The target was an ankyrin repeat-containing protein from melon, Cucumis melo.

Target sequence: MEIQPFCFAAASGVVRIAELMVEKNQDLPLIRGFNNAVTPLFIAVSNKCTEMVPYLLSITDLDQLDYQEENELLIATIHRDFYDISLWILQRYPYLAIMKDTNEETALHVMARKPSAMDVTKQLSSWTLFIDST

Starting binder: MSERERERERELLEKLIEITVDNMIKIYKSSSSSPKELEKIINEIYNYLKDDEDAVAEVLKKYIDKLVEAIKQ

All structures and outcomes below are computed predictions, and none has been tested in the lab.

## Design 1: M1A/K15R/L49M/D54N

The binder mutations M1A/K15R/L49M/D54N left predicted affinity about the same. R15 lay against target L87 as the lysine had, and position 1 stayed out of the interface. In a loop, N54 traded contact with target P115 for a hydrogen bond to the backbone of K114. Meanwhile, M49 lost target A112, and binder V21 and I64 lost target L108. Gains and losses may have cancelled, and the starting binder remained the working design.

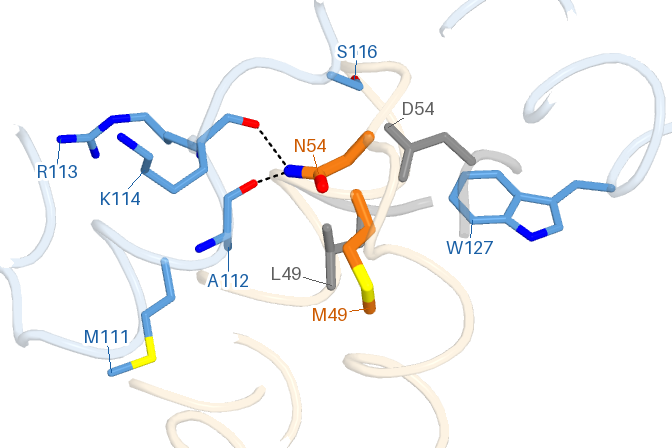
D54N and L49M near target A112 and K114, with the old binder laid onto the new pose (old side chains gray, new ones orange, target residues blue). Here and below, any dashes link polar atoms that lie close in one sampled model; some don't hold up in repeat predictions, and the text doesn't count them.

## Design 2: R6I/I17V/Y48F/L67A

With R6I/I17V/Y48F/L67A, predicted affinity decreased. On the binder's second helix, Y48 had hydrogen-bonded to target E105 and rested against H109, A112 and R113. Phenylalanine, lacking the hydroxyl, kept only A112 and R113. That was a plausible cause, since the other mutated positions had little or no target contact, though binder L16 also slipped off target I78.

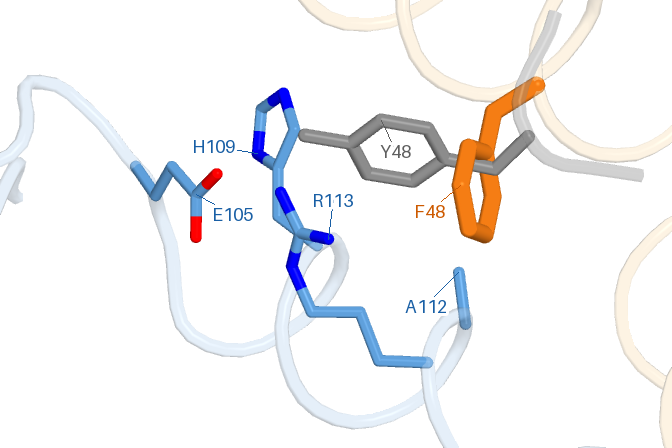
Y48F beside target E105, H109, A112 and R113.

## Design 3: M1L

M1L made no real difference to the modelled interaction. Neither methionine nor leucine settled against the target from the binder's N-terminal tip, so there was apparently little to gain or lose. The mutation was not kept.

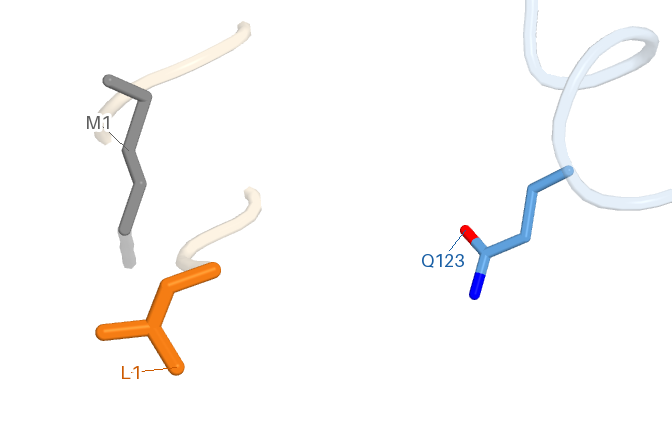
M1L shown with target Q123.

## Design 4: L16F/I27L/D52L/L60N

The combination L16F/I27L/D52L/L60N was expected to reduce affinity sharply. Binder L16, on the first helix, had nestled among target I78, S86, L87 and M111, while binder L60 had covered target A112. The variant could not be placed reliably, leaving no new contacts to inspect. A bulky ring at 16 or a polar amide at 60 may have fitted poorly, but neither was tested alone.

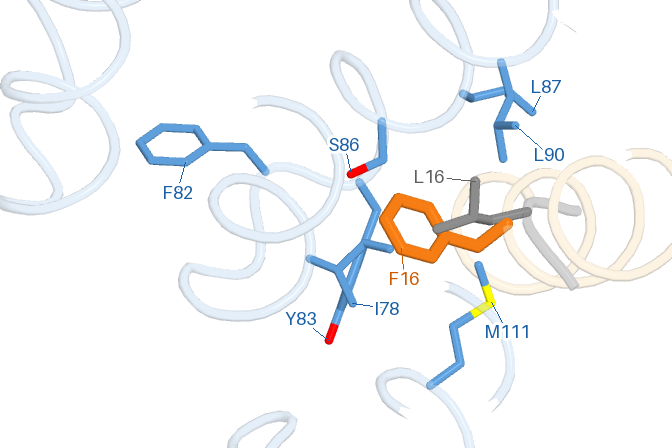
L16F among target I78, S86, L87 and M111, with the variant laid onto the earlier pose.

## Design 5: L16N

L16N on its own made the modelled interaction much weaker. Again, no dependable binding arrangement emerged. Asparagine is close to leucine in size, but its amide needs hydrogen-bond partners that the target's greasy I78, L87 and M111 side chains cannot supply. Together with the phenylalanine variant, this suggested a need for a hydrophobic residue here, perhaps specifically one of leucine's shape.

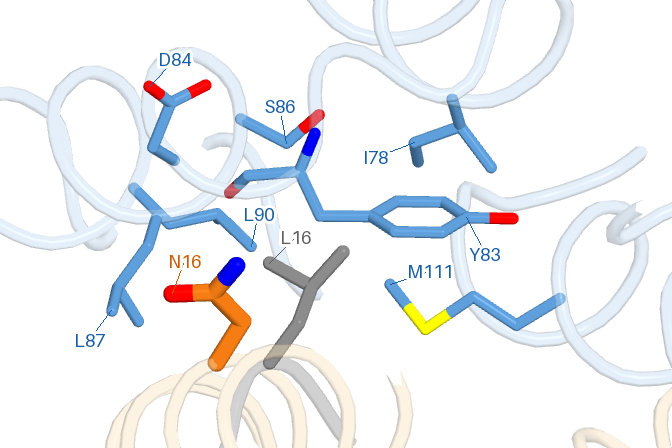
L16N overlaid on the earlier pose, near target I78, L87 and M111.

## Design 6: I19V

Predicted affinity held steady with I19V. Valine is one carbon smaller than isoleucine, yet it still reached target L87 from the first helix. The extra carbon seemed to contribute little, and the working design stayed as it was.

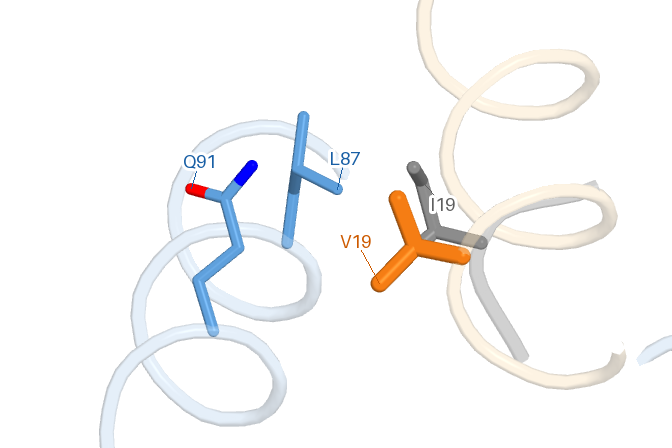
I19V next to target L87 and Q91.

## Design 7: E3D/L12F/I27L/L49M

E3D/L12F/I27L/L49M was far inferior by the score. The binder adopted a different pose. Its L12 had touched target Y83 and D84, but F12 extended into the patch around target I78, S86, L87 and M111, where binder L16 had sat. L27 only grazed target I98, and M49 left target A112 for Q123. The larger ring may have pulled the first helix out of register, although its effect was not isolated.

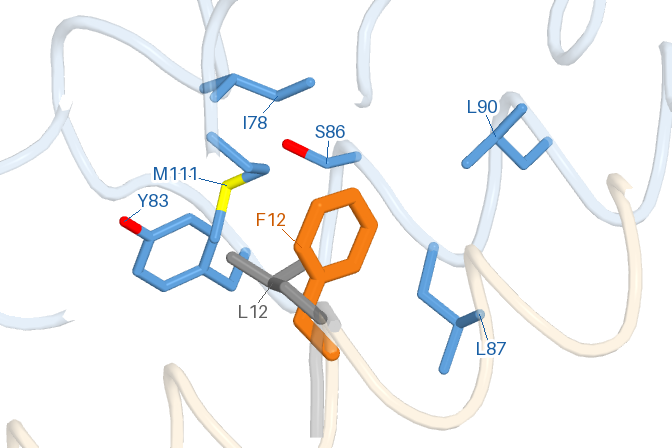
L12F among target I78, Y83, L87 and M111, with the old binder laid onto the new pose.

## Design 8: D52N

D52N was expected neither to help nor to hurt. This loop residue went from brushing target P115 to brushing S116, and binder I64 lost its contact with target L108. A negative charge at this fringe of the interface appeared unimportant, and the mutation was set aside.

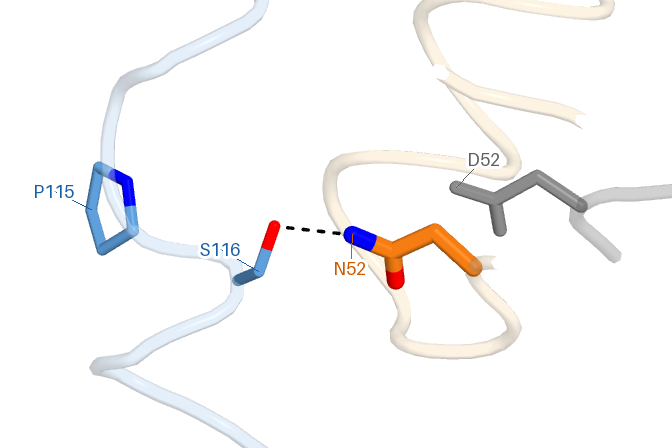
D52N near target P115 and S116.

## Design 9: R6Y/M24Y/I45S/L67Q

Predicted affinity fell steeply with R6Y/M24Y/I45S/L67Q. Binder M24 and I45 had both pressed against target L108. Y24 retained only target A97 and I98, and the small, polar S45 made no lasting contact. The pose shifted, breaking the salt bridge from binder E37 to target K100. Y6 gained a hydrogen bond to target D119, which probably could not offset the lost hydrophobic packing around L108.

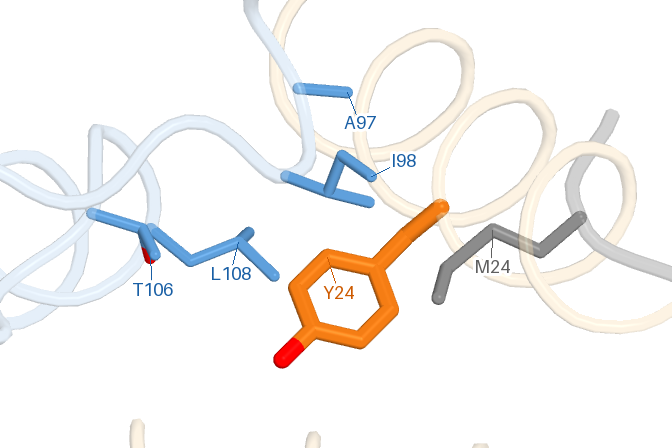
M24Y near target A97, I98 and L108, with the old binder laid onto the new pose.

## Design 10: E3V/E37D/I45L/I64F

The modelled interaction got much weaker with E3V/E37D/I45L/I64F. D37 kept the negative charge but lost the salt bridge to target K100, perhaps because aspartate is shorter. L45 still met target L108 and H109, whereas F64 no longer reached L108. As the pose shifted, binder I41 and E44 also let go of target H109. Even this fairly conservative set disturbed the fit, with no single mutation clearly responsible.

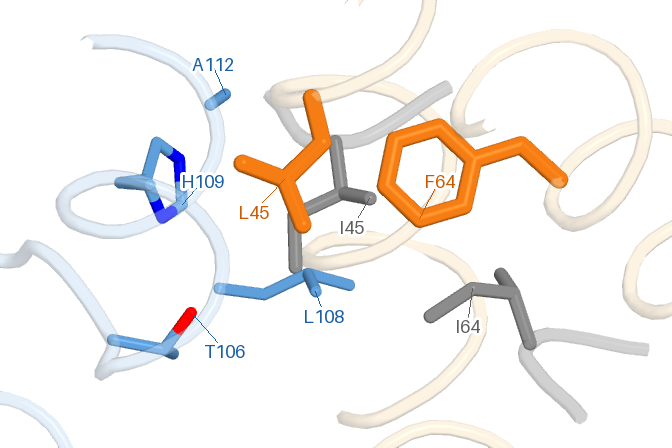
I45L and I64F around target L108 and H109.

## Design 11: R6E

R6E left predicted affinity essentially unchanged. Despite their opposite charges, neither side chain engaged the target from this early part of the first helix. A hydrogen bond appeared elsewhere, between binder D54 and target S116, without evident benefit. The working design kept its arginine.

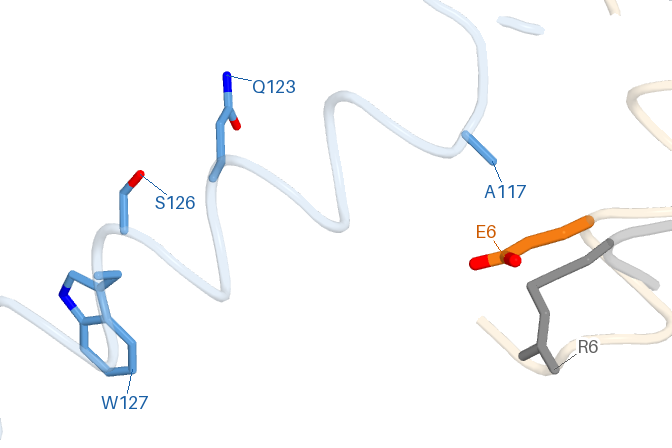
R6E shown with target A117, Q123, S126 and W127.

## Design 12: E3K/I19L/I45Y/D54I

E3K/I19L/I45Y/D54I was expected to hurt. L19 extended its reach from target L87 to L90 and Q91, but Y45 gave up target L108 and H109 and merely skimmed T106. I54 lost target P115, and the shifted binder lost its salt bridge to target K100. Tyrosine may have been too large for the space isoleucine had filled.

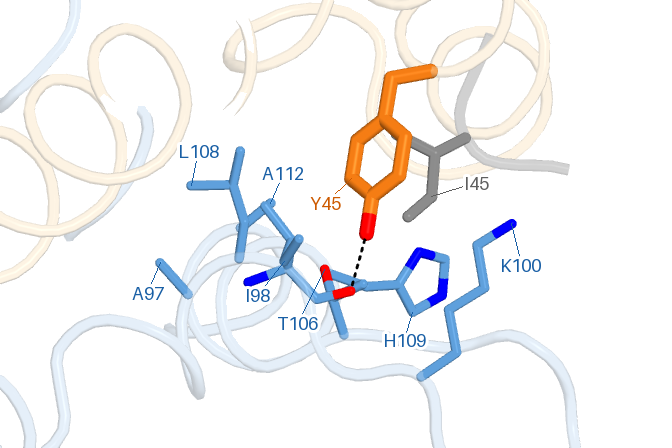
I45Y near target T106, L108 and H109.

## Design 13: Y63Q

With Y63Q, predicted affinity increased, and this variant became the working design. Position 63, on the binder's third helix, had no stable target contact before or after. Nearby, binder L60 gained contact with target L108. The helix may have settled a little differently, but the contacts offered no direct explanation for the gain.

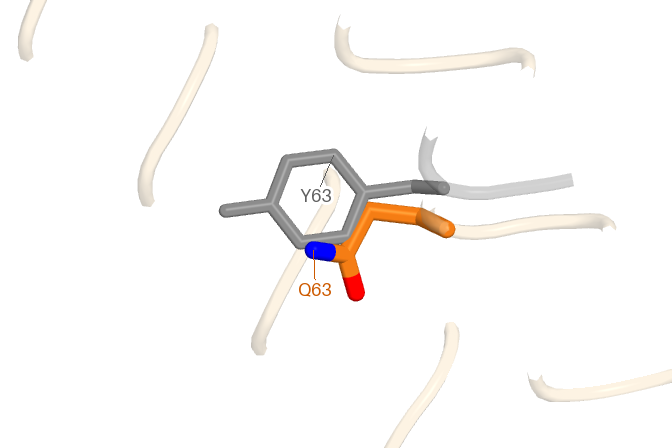
Y63Q, with no target residue close enough to draw.

## Design 14: I45Q

Adding I45Q to the new working design greatly decreased predicted affinity. Isoleucine had lain against target L108, H109 and A112, whereas glutamine held only H109. The binder shifted, and its I41 and E44 both lost that histidine, while new hydrogen bonds from binder N23 and Y46 failed to compensate. This single mutation supported what the serine and tyrosine variants had hinted: position 45 seemed to need a compact hydrophobic side chain. Of the replacements, only leucine had preserved the local packing, and it too came in a losing set.

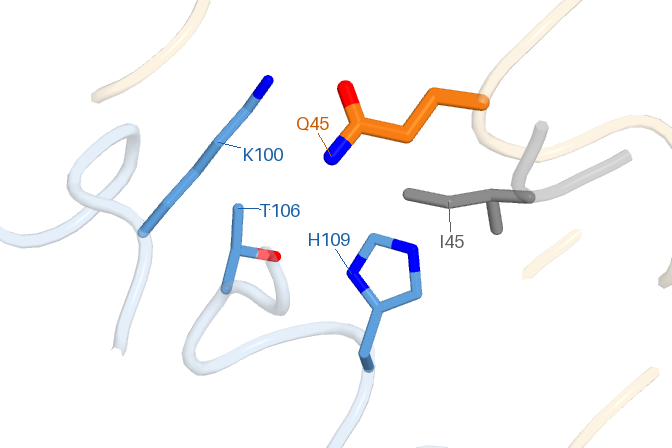
I45Q near target T106 and H109, with the old binder laid onto the new pose.

## Design 15: E9L/I19L/Y28F/I64L

The modelled interaction got stronger with E9L/I19L/Y28F/I64L, and all four mutations joined Y63Q in the working design. Binder E9 had placed a negative charge near target D81. Leucine removed that likely repulsion and rested against both D81 and Y83. L19 again spread across target L87, L90 and Q91, while F28 stayed off the target and L64 only brushed target L108.

Positions 9 and 19 were the likeliest contributors, but neither mutation was isolated, and I19L had also been part of the inferior design 12.

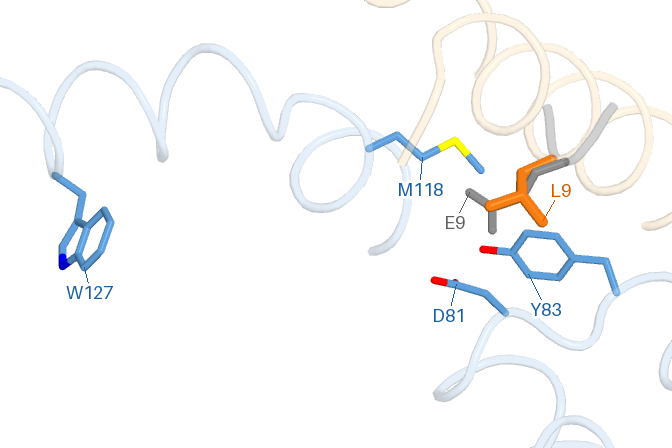
E9L beside target D81 and Y83.

## Design 16: L19P/E37K/D52G/A57G

L19P/E37K/D52G/A57G was expected to hurt badly. The binder took a different pose in which none of the mutated residues held onto the target. Proline probably distorted the first helix where leucine had covered target L87, L90 and Q91. Lysine at 37 replaced the partner of target K100 with a like charge, and the glycines may have loosened the region facing target P115.

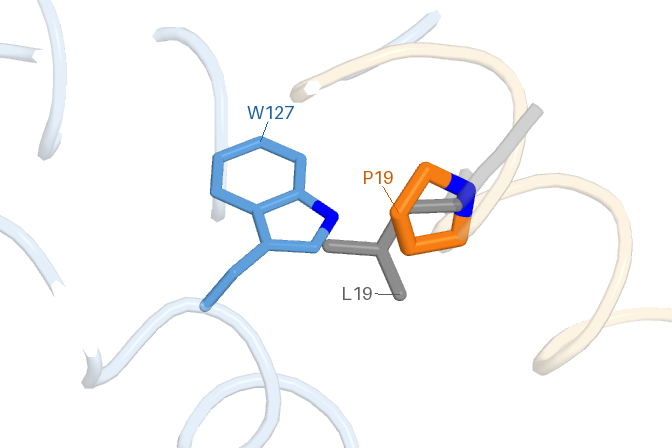
L19P and target W127, with the old binder laid onto the new pose.

## Design 17: T20Y/I27V/I41T/Y48Q

By the score, T20Y/I27V/I41T/Y48Q was far inferior to the working design. The binder's small T20 had been tucked among target L90, A97, L108 and M111, where tyrosine probably lacked room. In the resulting pose, Y20 met target I98 and I131, T41 met target F130, and Q48 hydrogen-bonded to target S126. All three had abandoned their original partners, so these new contacts reflected a displaced binder.

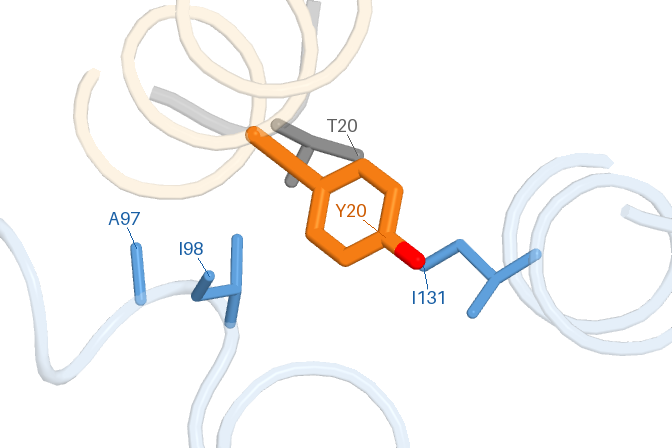
T20Y near target A97, I98 and I131, with the old binder laid onto the new pose.

## Design 18: V21L/N23D/D54N/V56E

Predicted affinity dropped sharply with V21L/N23D/D54N/V56E, and the binder's placement became uncertain. Previously, V21 had touched target L108, N23 had touched target P94, and D54 and V56 had met target P115. New charges beside those nonpolar prolines, or extra bulk at 21, could have been responsible. D54N seemed less suspect, having been tolerated in design 1.

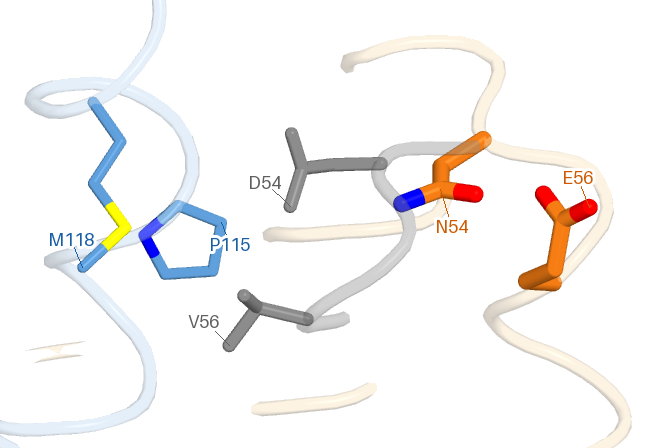
V56E and D54N near target P115 and M118, with the variant laid onto the earlier pose.

## The final design

The best binder was design 15, which carried E9L/I19L/Y28F/Y63Q/I64L and was far superior to the start by the score.

Final sequence: MSERERERLRELLEKLIELTVDNMIKIFKSSSSSPKELEKIINEIYNYLKDDEDAVAEVLKKQLDKLVEAIKQ

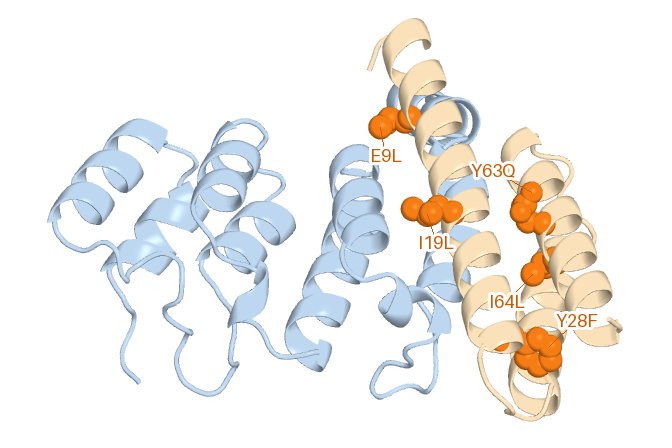
The final complex, with the target pale blue, the binder pale orange and side chains that differ from the start as orange spheres.

## What this target wants

The predictions favored a largely hydrophobic first helix. Binder L16 fitted among target I78, L87 and M111, with small T20 and flexible M24 continuing the surface toward target A97 and L108. The best design also had an uncharged leucine at 9, beside target D81, and a leucine at 19 that reached target L90 and Q91.

On the second helix, they favored isoleucine at 45 against target L108 and H109. Around it, the best design retained E37 for a salt bridge to target K100, E44 for a hydrogen bond to target H109, and Y48 against target A112 and R113. On the third helix, nonpolar V56, A57 and L60 covered target P115, A112 and L108, and glutamine was preferred to tyrosine at 63 despite lying outside the interface.

The clearest things to avoid were polar replacements at binder positions 16 and 45, each enough alone to cut predicted affinity severely. Evidence from combined mutations also argued, less firmly, against aromatic rings at 12, 16, 20, 24 and 45, proline within the first helix, shortening or reversing the charged side chain at 37, and new acids facing target P94 and P115.